Side-chain requirements of a minibinder directed at a DMP19 family protein

The site on this DMP19 family protein posed a problem of mixed chemistry. Its largely helical surface placed aliphatic and aromatic side chains among amides, histidines and charged groups, so a binder had to cover nonpolar patches while leaving the polar groups beside them either paired or hydrated. All structures and binding effects described here were computed, and none was measured.

Target sequence: MRNDEIIIHYYKKAVIGLNENILDDKDLWHSYVINSPIHLQTVYNVVTFHHQVFNGGLHQYFFNSYGQFAYLTVDNLKQIKAFESSNVLEKAISQVNIEDFSIGEFRTKIFNRKLEKIADFDEGLCNFLELLDDEYDNLSEDLEQLLVDFIKNELNRT

Starting minibinder, 66 residues: DRERRKEIVFRAAAMALMGGPRGFTVEEAEAALALAEDPDDKLIIQLFIRDKKEYEERYGPYEGRR

Predicted structure:
């Protein structure tokens, strides 16, 4: 099975319990992700991060409610040994959350589109994030293979 | 023909999740959604459409950003 087929297969398993009602409820959505088995949580968060950045950049990732999971996604990326990707996301978080809101408050502000510099398309932040988009696009890290290797290792541990 | 529709939908789901830059549009996603029968494929494609429309409504088409 090709790497993209493996990732799509486990992404479908990760989202099988999601629906519009859960996605529209900050606490239900967060609980779903947090309580998922680690291999499914990781696939969900890493794939979502990658897709958002390739689709519209880091600004899109944070503008869309998926950015609420940014801190957890750093942990997921580190766990699969995607250290270059996690470093890019950490740099983004340091500027996006420069006001240093708690992770819970940050998540709430992102979900409600109330994190002002993201919501208002602050030019300085957008320009900074575009530099990080270029960095991310040029990483030598094989994120797809790292994610597949992690999935296989987790399944062998059980 | 049914197998061709399944391939179109699989490719749309792959593009929505792992796809490369700029080659996959809301219009293409909506066409694939109309062919989708699997609820999970529908969800994946619907999320792509929702996310893209919400962002573009506020910011404009992605092409204008680059």
């Amino acid at each position: 099975m090709r790497n993209d087929e493996i990732i799509i297969h486990y992404y479908k398993k990760a989202v099988i319990g999601l629906n519009e009602n859960i996605l529209d409820d900050k606490d239900l959505w967060h609980s779903y992700v947090i309580n998922s088995p680690i291999h499914l949580q990781t696939v969900y968060n890493v794939v979502t991060f990658h897709h958002q950045v390739f689709n519209g950049g880091l600004h899109q990732y944070f503008f869309n409610s998926y950015g609420q999971f940014a801190y957890l996604t750093v942990d997921n990326l580190k766990q699969i040994k995607a250290f270059e990707s996690s470093n890019v996301l950490e740099k983004a978080i340091s500027q996006v959350n420069i006001e240093d809101f708690s992770i819970g408050e940050f998540r709430t502000k992102i979900f409600n589109r109330k994190l002002e510099k993201i919501a208002d398309f602050d030019e300085g932040l957008c320009n900074f994030l575009e530099l990080l988009d270029d960095e991310y696009d040029n990483l030598s890290e094989d994120l797809e293979q790292l994610l597949v290797d992690f999935i296989k290792n987790e399944l062998n541990r059980t | 023909d049914r197998e061709r529709r399944k391939e179109i939908v699989f490719r749309a789901a792959a593009m929505a999740l792992m796809g490369g830059p700029r080659g996959f549009t809301v219009e293409e996603a909506e066409a694939a959604l109309a062919l989708a029968e699997d609820p999970d494929d529908k969800l994946i494609i619907q999320l792509f459409i929702r996310d893209k429309k919400e962002y573009e409504e506020r910011y404009g088409p992605y092409e204008g950003r680059r």

The binder engaged the target mainly through helices 1 and 3. A script chose the mutations, and each mutant was built on and compared with the best design so far, termed the incumbent. Mutated positions always refer to the binder.

(1) The mutant combined F to Y at position 10, A to S at position 14, L to P at position 43 and E to V at position 54. F10 had packed against target E5 and I8, A14 had grazed target I8, L43 had rested on target V15, and E54 had formed a salt bridge with target R113. The set seemed to diminish predicted affinity and was dropped. No reliable bound pose emerged. Proline may have disrupted helix 3, although its effect was not isolated.

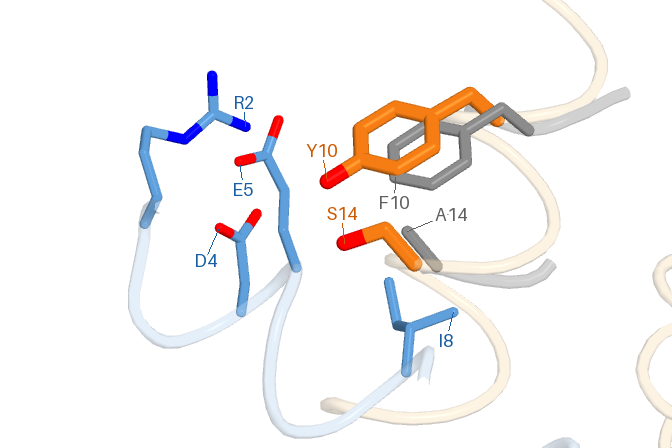
F to Y at position 10 and A to S at position 14 beside target R2, D4, E5 and I8, with old side chains gray, new ones orange and target residues blue. Dashes in these pictures mark polar contacts in a single prediction; the text follows the consensus of the predictions, so the two can differ.

(2) R to K at position 58 accompanied Y to N at position 62. R58, in helix 3, had lain against target F63 and F121, and the loop residue Y62 against target N55 and G56. Once both mutations were in the sequence, predicted affinity was essentially unchanged, and the incumbent stayed. Lysine kept the aromatic contacts, plausibly through its similar aliphatic stem, while asparagine found no lasting partner.

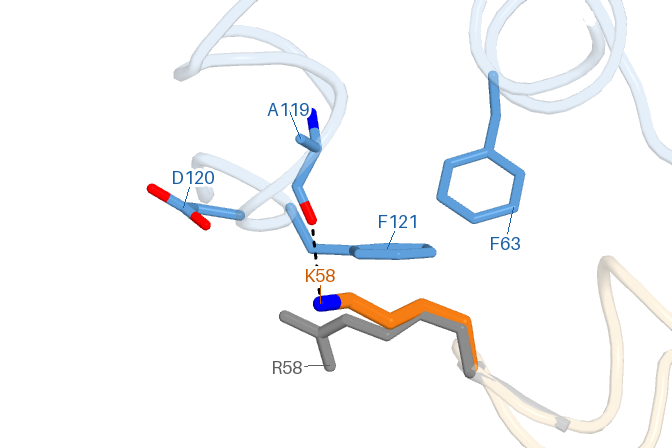
R to K at position 58, with target F63, A119, D120 and F121.

(3) Y to L at position 59 replaced a helix 3 residue that had touched target F121. Carrying it, the binder formed a modelled interaction that roughly matched that of the incumbent, which was retained. Leucine still met target F121, now joined by binder Y62, suggesting that this contact did not require tyrosine.

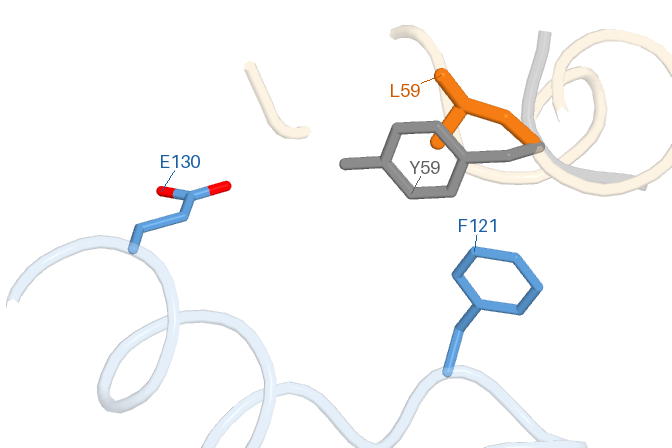
Y to L at position 59, with target F121 and E130.

(4) Y to Q at position 62 removed the ring lying against target N55 and G56. When it was introduced, predicted binding held steady, and the incumbent stood. Glutamine, like asparagine, made no persistent contact, so the tyrosine's packing probably contributed little.

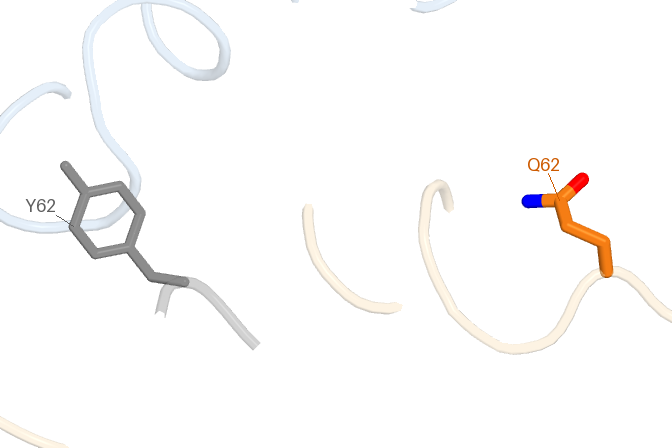
Y to Q at position 62, with the old binder superimposed on the new pose and no target residue near enough to draw.

(5) R to F at position 58 was paired with Y to L at position 59. Both original residues had touched target F121, and R58 also target F63. In the modelled complex the pair was an affinity-neutral change and was not adopted. The replacements kept those partners, and binder Y62 again reached target F121. A positive charge at position 58 appeared dispensable in this background.

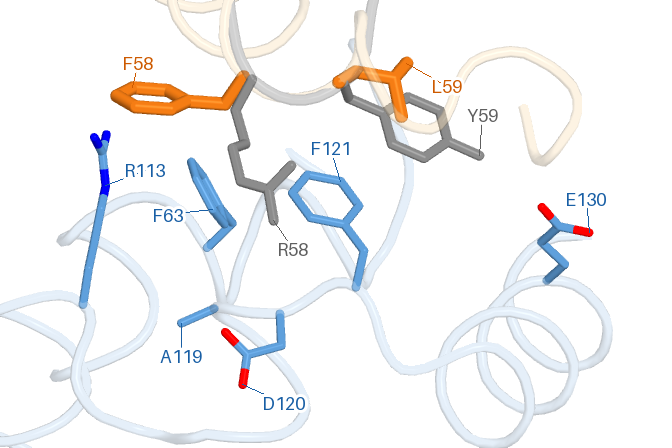
R to F at position 58 and Y to L at position 59, with target residues including F63, D120 and F121.

(6) E to Q at position 54 and Y to F at position 59 altered the helix 3 residues that had paired with target R113 and touched target F121, respectively. Relative to the incumbent, they made the predicted interaction stronger, and both were carried forward. Q54 hydrogen-bonded to target N64 and R113, F59 settled against target H59, F63 and D120, and binder R58 gained a salt bridge to target D120. Shedding a charge and a hydroxyl may have eased burial at this aromatic patch, but this mutant could not apportion the credit.

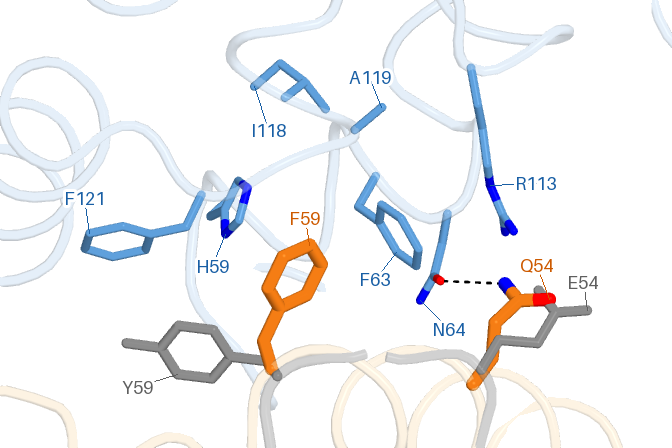
E to Q at position 54 and Y to F at position 59, with target residues including H59, F63, N64, R113 and F121.

(7) G to P at position 23 changed a loop residue that had no stable target contact. The mutation seemed to enhance predicted affinity and entered the incumbent. Proline had no regular partner either, but binder K52 gained a hydrogen bond to the backbone of target N55. Because proline restricts backbone rotation, it may have held the loop in a shape suited to binding.

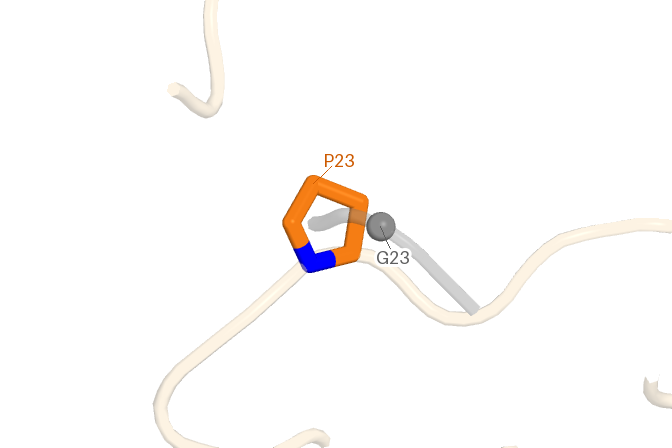
G to P at position 23, with no target residue close enough to be shown.

(8) R to Y at position 66 replaced the terminal residue, which had formed a salt bridge with target D137. With tyrosine in the sequence, computed affinity was about the same, and arginine was retained. The ring only brushed target F54. The lost ion pair was probably worth little, as is common at mobile chain ends.

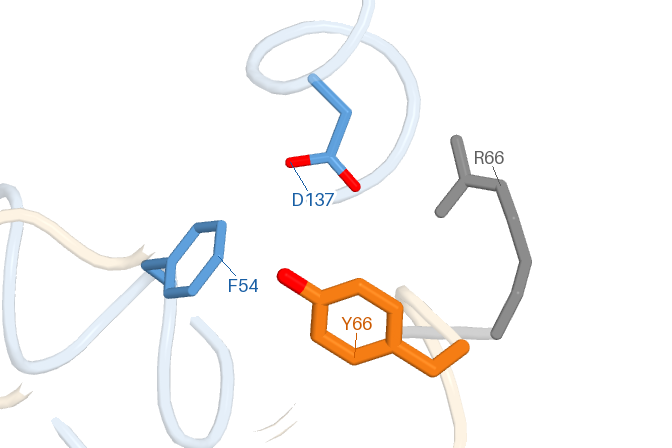
R to Y at position 66, with target F54 and D137.

(9) Q to L at position 54 removed the amide that had hydrogen-bonded to target N64 and R113. The resulting binder formed a predicted interaction comparable to that of the incumbent, which remained in place. Leucine simply lay against target R113, implying that the hydrogen bonds were dispensable or that nonpolar packing made up for them.

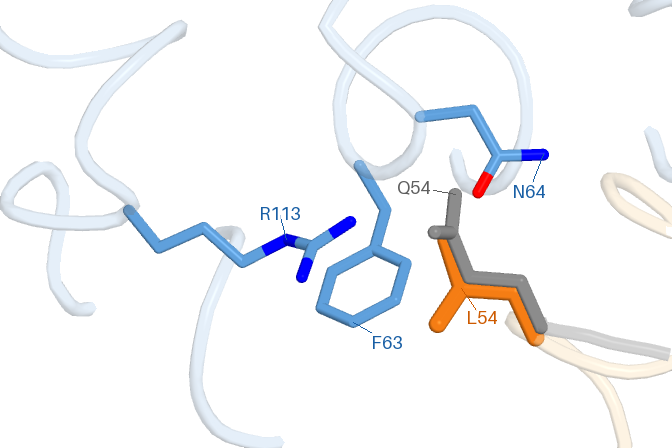
Q to L at position 54, with target F63, N64 and R113.

(10) I to V at position 44 shortened a helix 3 side chain that had contacted target Y11 and K12. Its introduction gave tighter predicted binding, and the mutant became the incumbent. Valine kept only target Y11, but binder L47 now reached target V15, and binder R50 paired with target E20 and lay against target L23. Binder A16 and F48 lost contact with target H51, as did binder D38 with target K12. The smaller residue may have let helix 3 settle differently, in a favorable exchange of contacts.

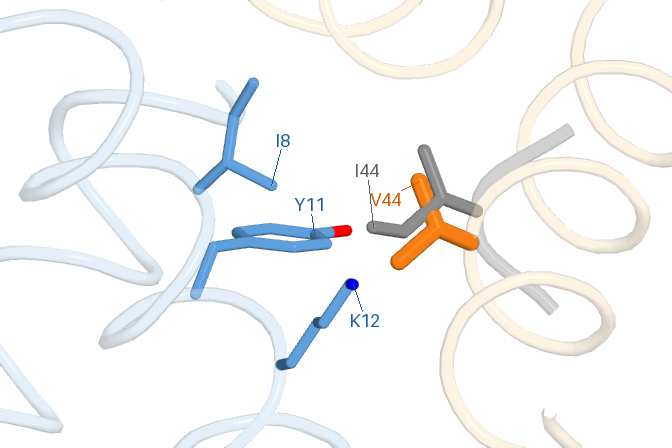
I to V at position 44, with target I8, Y11 and K12.

(11) A to F at position 14, in helix 1, came with D to Y at position 41, in helix 3. A14 had scarcely reached target I8, whereas D41 had formed a salt bridge with target K12. For the modelled complex this was an affinity-reducing change, and it was discarded. F14 packed against target D4 and I8, and Y41 against target I8 and K12, but binder L47 and R50 lost their recently acquired contacts. Either the added bulk or the missing charge could have been responsible.

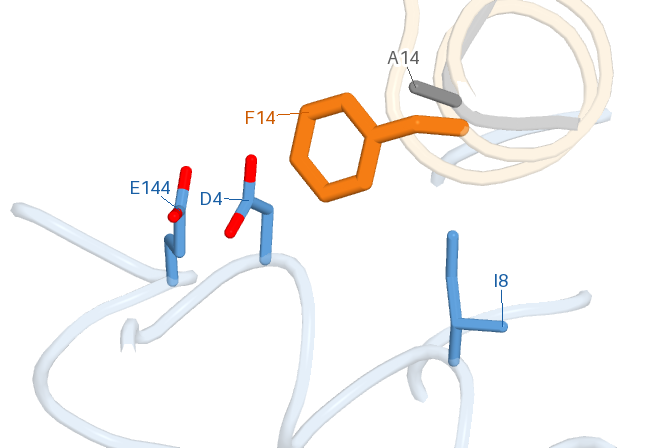
A to F at position 14, with target D4, I8 and E144.

(12) F to H at position 10 was combined with K to L at position 52. F10, in helix 1, had covered target E5 and I8, and K52, in helix 3, had hydrogen-bonded to the backbone of target N55. Relative to the incumbent, the pair made the predicted interaction weaker and was not kept. Histidine touched target E5 but not I8, and leucine met target N55 without the hydrogen bond. Either loss might explain the decline.

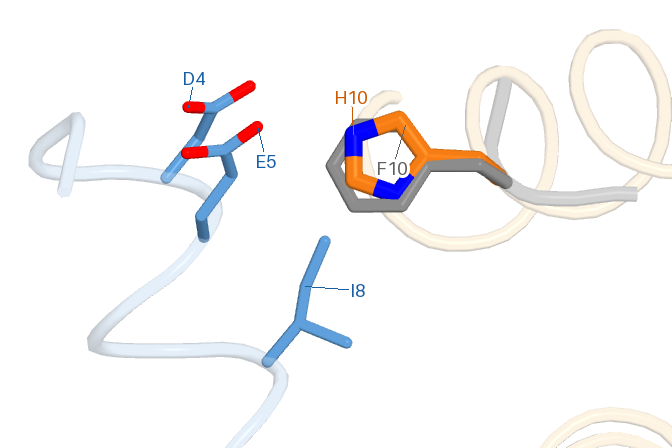
F to H at position 10, with target D4, E5 and I8.

(13) The mutant carried L to Y at position 17, D to W at position 41, D to M at position 51 and F to H at position 59. L17, in helix 1, had sat among target I8, Y11 and V47, and D41 had paired with target K12. D51 had hydrogen-bonded to target Q52, N64 and Y66, and F59 had contacted target H59, F63 and F121. Together the mutations seemed to diminish predicted affinity greatly, and the incumbent stood. The binder could not be placed with confidence. Crowding and lost polar bonds were plausible causes, though no single mutation could be blamed.

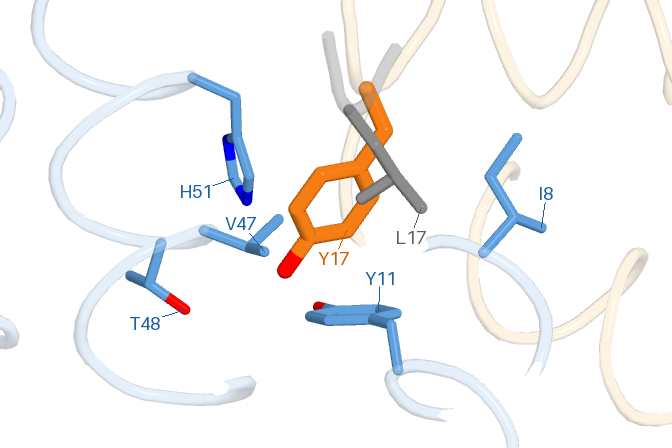
L to Y at position 17, with the mutant laid onto the earlier pose beside target I8, Y11, V47, T48 and H51.

(14) F to S at position 59 removed the ring lodged against target H59, F63 and F121. Once serine was in the sequence, expected affinity was far lower, so phenylalanine stayed. Serine reached only target F121. As tyrosine and leucine had behaved alike here, the patch probably called for a bulky, largely nonpolar partner.

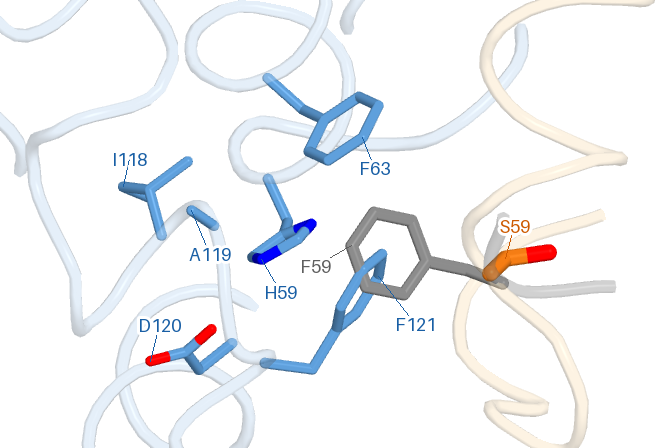
F to S at position 59, with target residues including H59, F63, D120 and F121.

(15) Q to E at position 54 restored the starting residue in place of the amide bonded to target N64 and R113. Carrying glutamate, the binder formed a predicted interaction far weaker than that of the incumbent, which was retained. The salt bridge to target R113 returned, but the bond to target N64 disappeared, and binder L47 and R50 lost target V15 and E20, respectively. Since leucine had been tolerated, the charge itself was the likely liability, perhaps costing more to desolvate than the ion pair repaid.

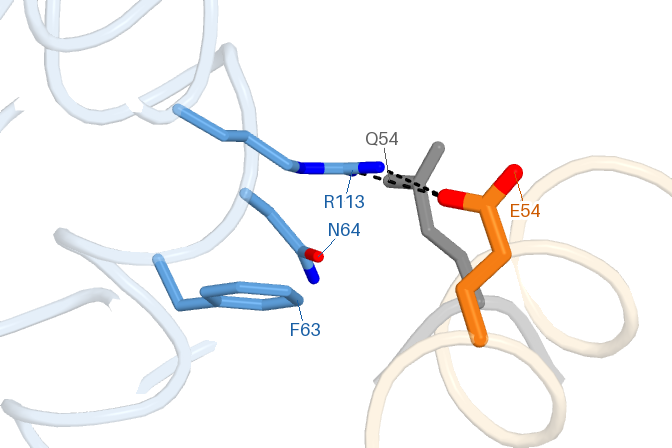
Q to E at position 54, with target F63, N64 and R113.

(16) R to K at position 50 altered a helix 3 residue that had bridged target E20 and D24 while resting on target L23. When it was introduced, modelled binding loosened, and arginine was kept. Lysine held no stable contact despite its equal charge, suggesting that the reach and forked hydrogen bonding of the guanidinium group mattered.

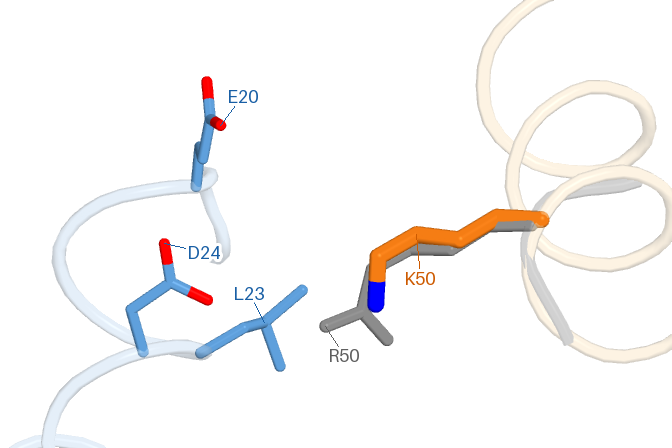
R to K at position 50, with target E20, L23 and D24.

(17) The mutant combined G to Y at position 20, D to N at position 51, Y to S at position 55 and Y to I at position 62. In the loops, G20 had grazed target F54 and Y62 had covered target N55 and G56. In helix 3, D51 had bonded to target Q52, N64 and Y66, while Y55 had hydrogen-bonded to target H59 and packed against target H59, Q60 and F63. This was predicted to be a strongly affinity-reducing change and was discarded. No dependable pose was obtained. Positions 51 and 55 were the likeliest causes, given their extensive contacts, but neither was tested alone.

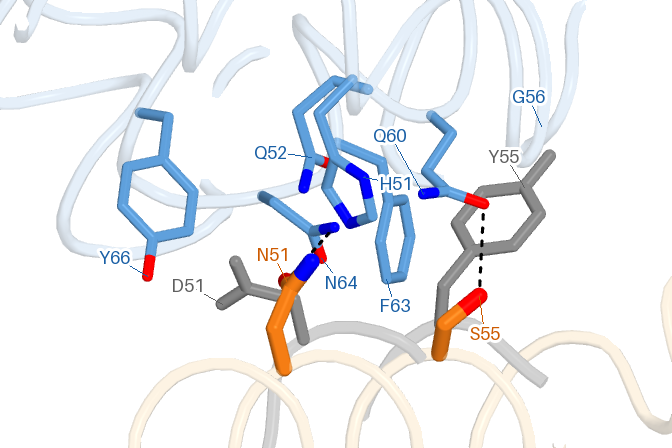
D to N at position 51 and Y to S at position 55, with target residues including Q52, Q60, F63, N64 and Y66.

(18) R to H at position 50 replaced the arginine spanning target E20, L23 and D24. Relative to the incumbent, it made the computed interaction much weaker and was not adopted. Histidine engaged none of these residues consistently, and binder L47 lost target V15. Being shorter than lysine and mostly uncharged, it was presumably an even poorer partner for the acidic pair.

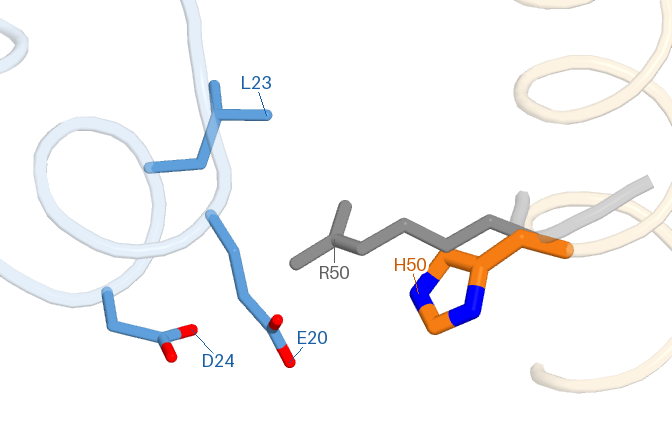
R to H at position 50, with target E20, L23 and D24.

(19) I to E at position 8, A to L at position 13 and A to L at position 16, all in helix 1, accompanied Y to R at position 62. Binder I8 had lacked a stable partner, A13 had brushed the target's own I8, A16 had skimmed target H51 and N55, and Y62 had lain on target N55 and G56. The set seemed to enhance predicted affinity greatly, and the mutant became the incumbent. L13 packed against target I8 and R62 formed a salt bridge with target E130, whereas E8 remained unengaged and L16 marginal. The new packing and ion pair were plausible sources of the gain, although no mutation was isolated.

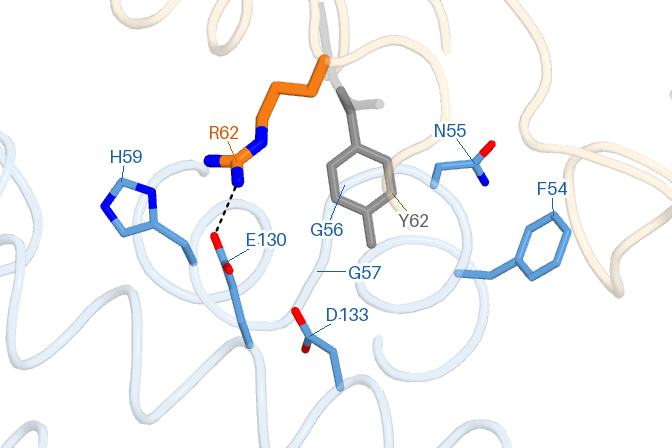
Y to R at position 62, with target residues including N55, G56, E130 and D133.

Mutant 19 was the best design overall, with a confidently modelled interface and far stronger predicted binding than the start. It carried E8, L13, L16, P23, V44, Q54, F59 and R62.

Final sequence: DRERRKEEVFRALAMLLMGGPRPFTVEEAEAALALAEDPDDKLVIQLFIRDKKQYEERFGPREGRR

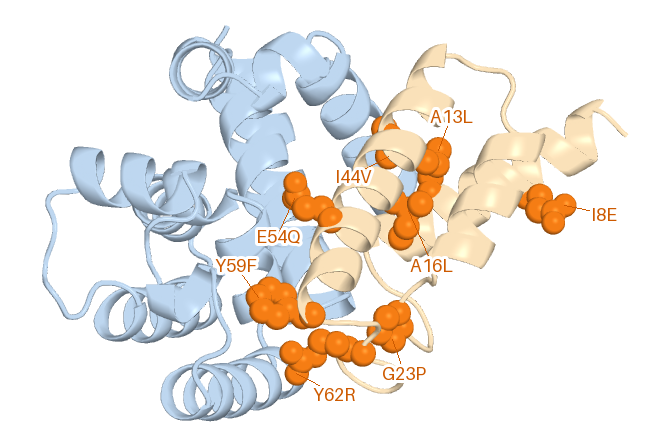
The whole final complex, with the target pale blue, the binder pale orange and side chains that differ from the start as orange spheres.

Taken together, the predictions favored an interface carried chiefly by binder helix 3. Single mutations supported arginine at position 50, facing target E20, L23 and D24; an uncharged residue such as glutamine or leucine at position 54; and a large hydrophobe such as phenylalanine at position 59, against target H59, F63 and F121. They also favored valine over isoleucine at position 44 and proline over glycine at loop position 23, both probably acting indirectly.

Evidence from combined mutations was less direct. It supported keeping binder D51 and Y55 for their hydrogen bonds, D41 opposite target K12 and K52 beside target N55. It also favored nonpolar residues at positions 10, 13 and 17, along the target surface around I8 and Y11, and arginine at position 62, near target E130. Positions 58 and 66 tolerated the replacements tried. The predictions disfavored lysine or histidine at position 50, glutamate at position 54 despite its salt bridge, and serine at position 59. Less certainly, they argued against proline within helix 3 and bulky aromatic residues at positions 14, 17 and 41.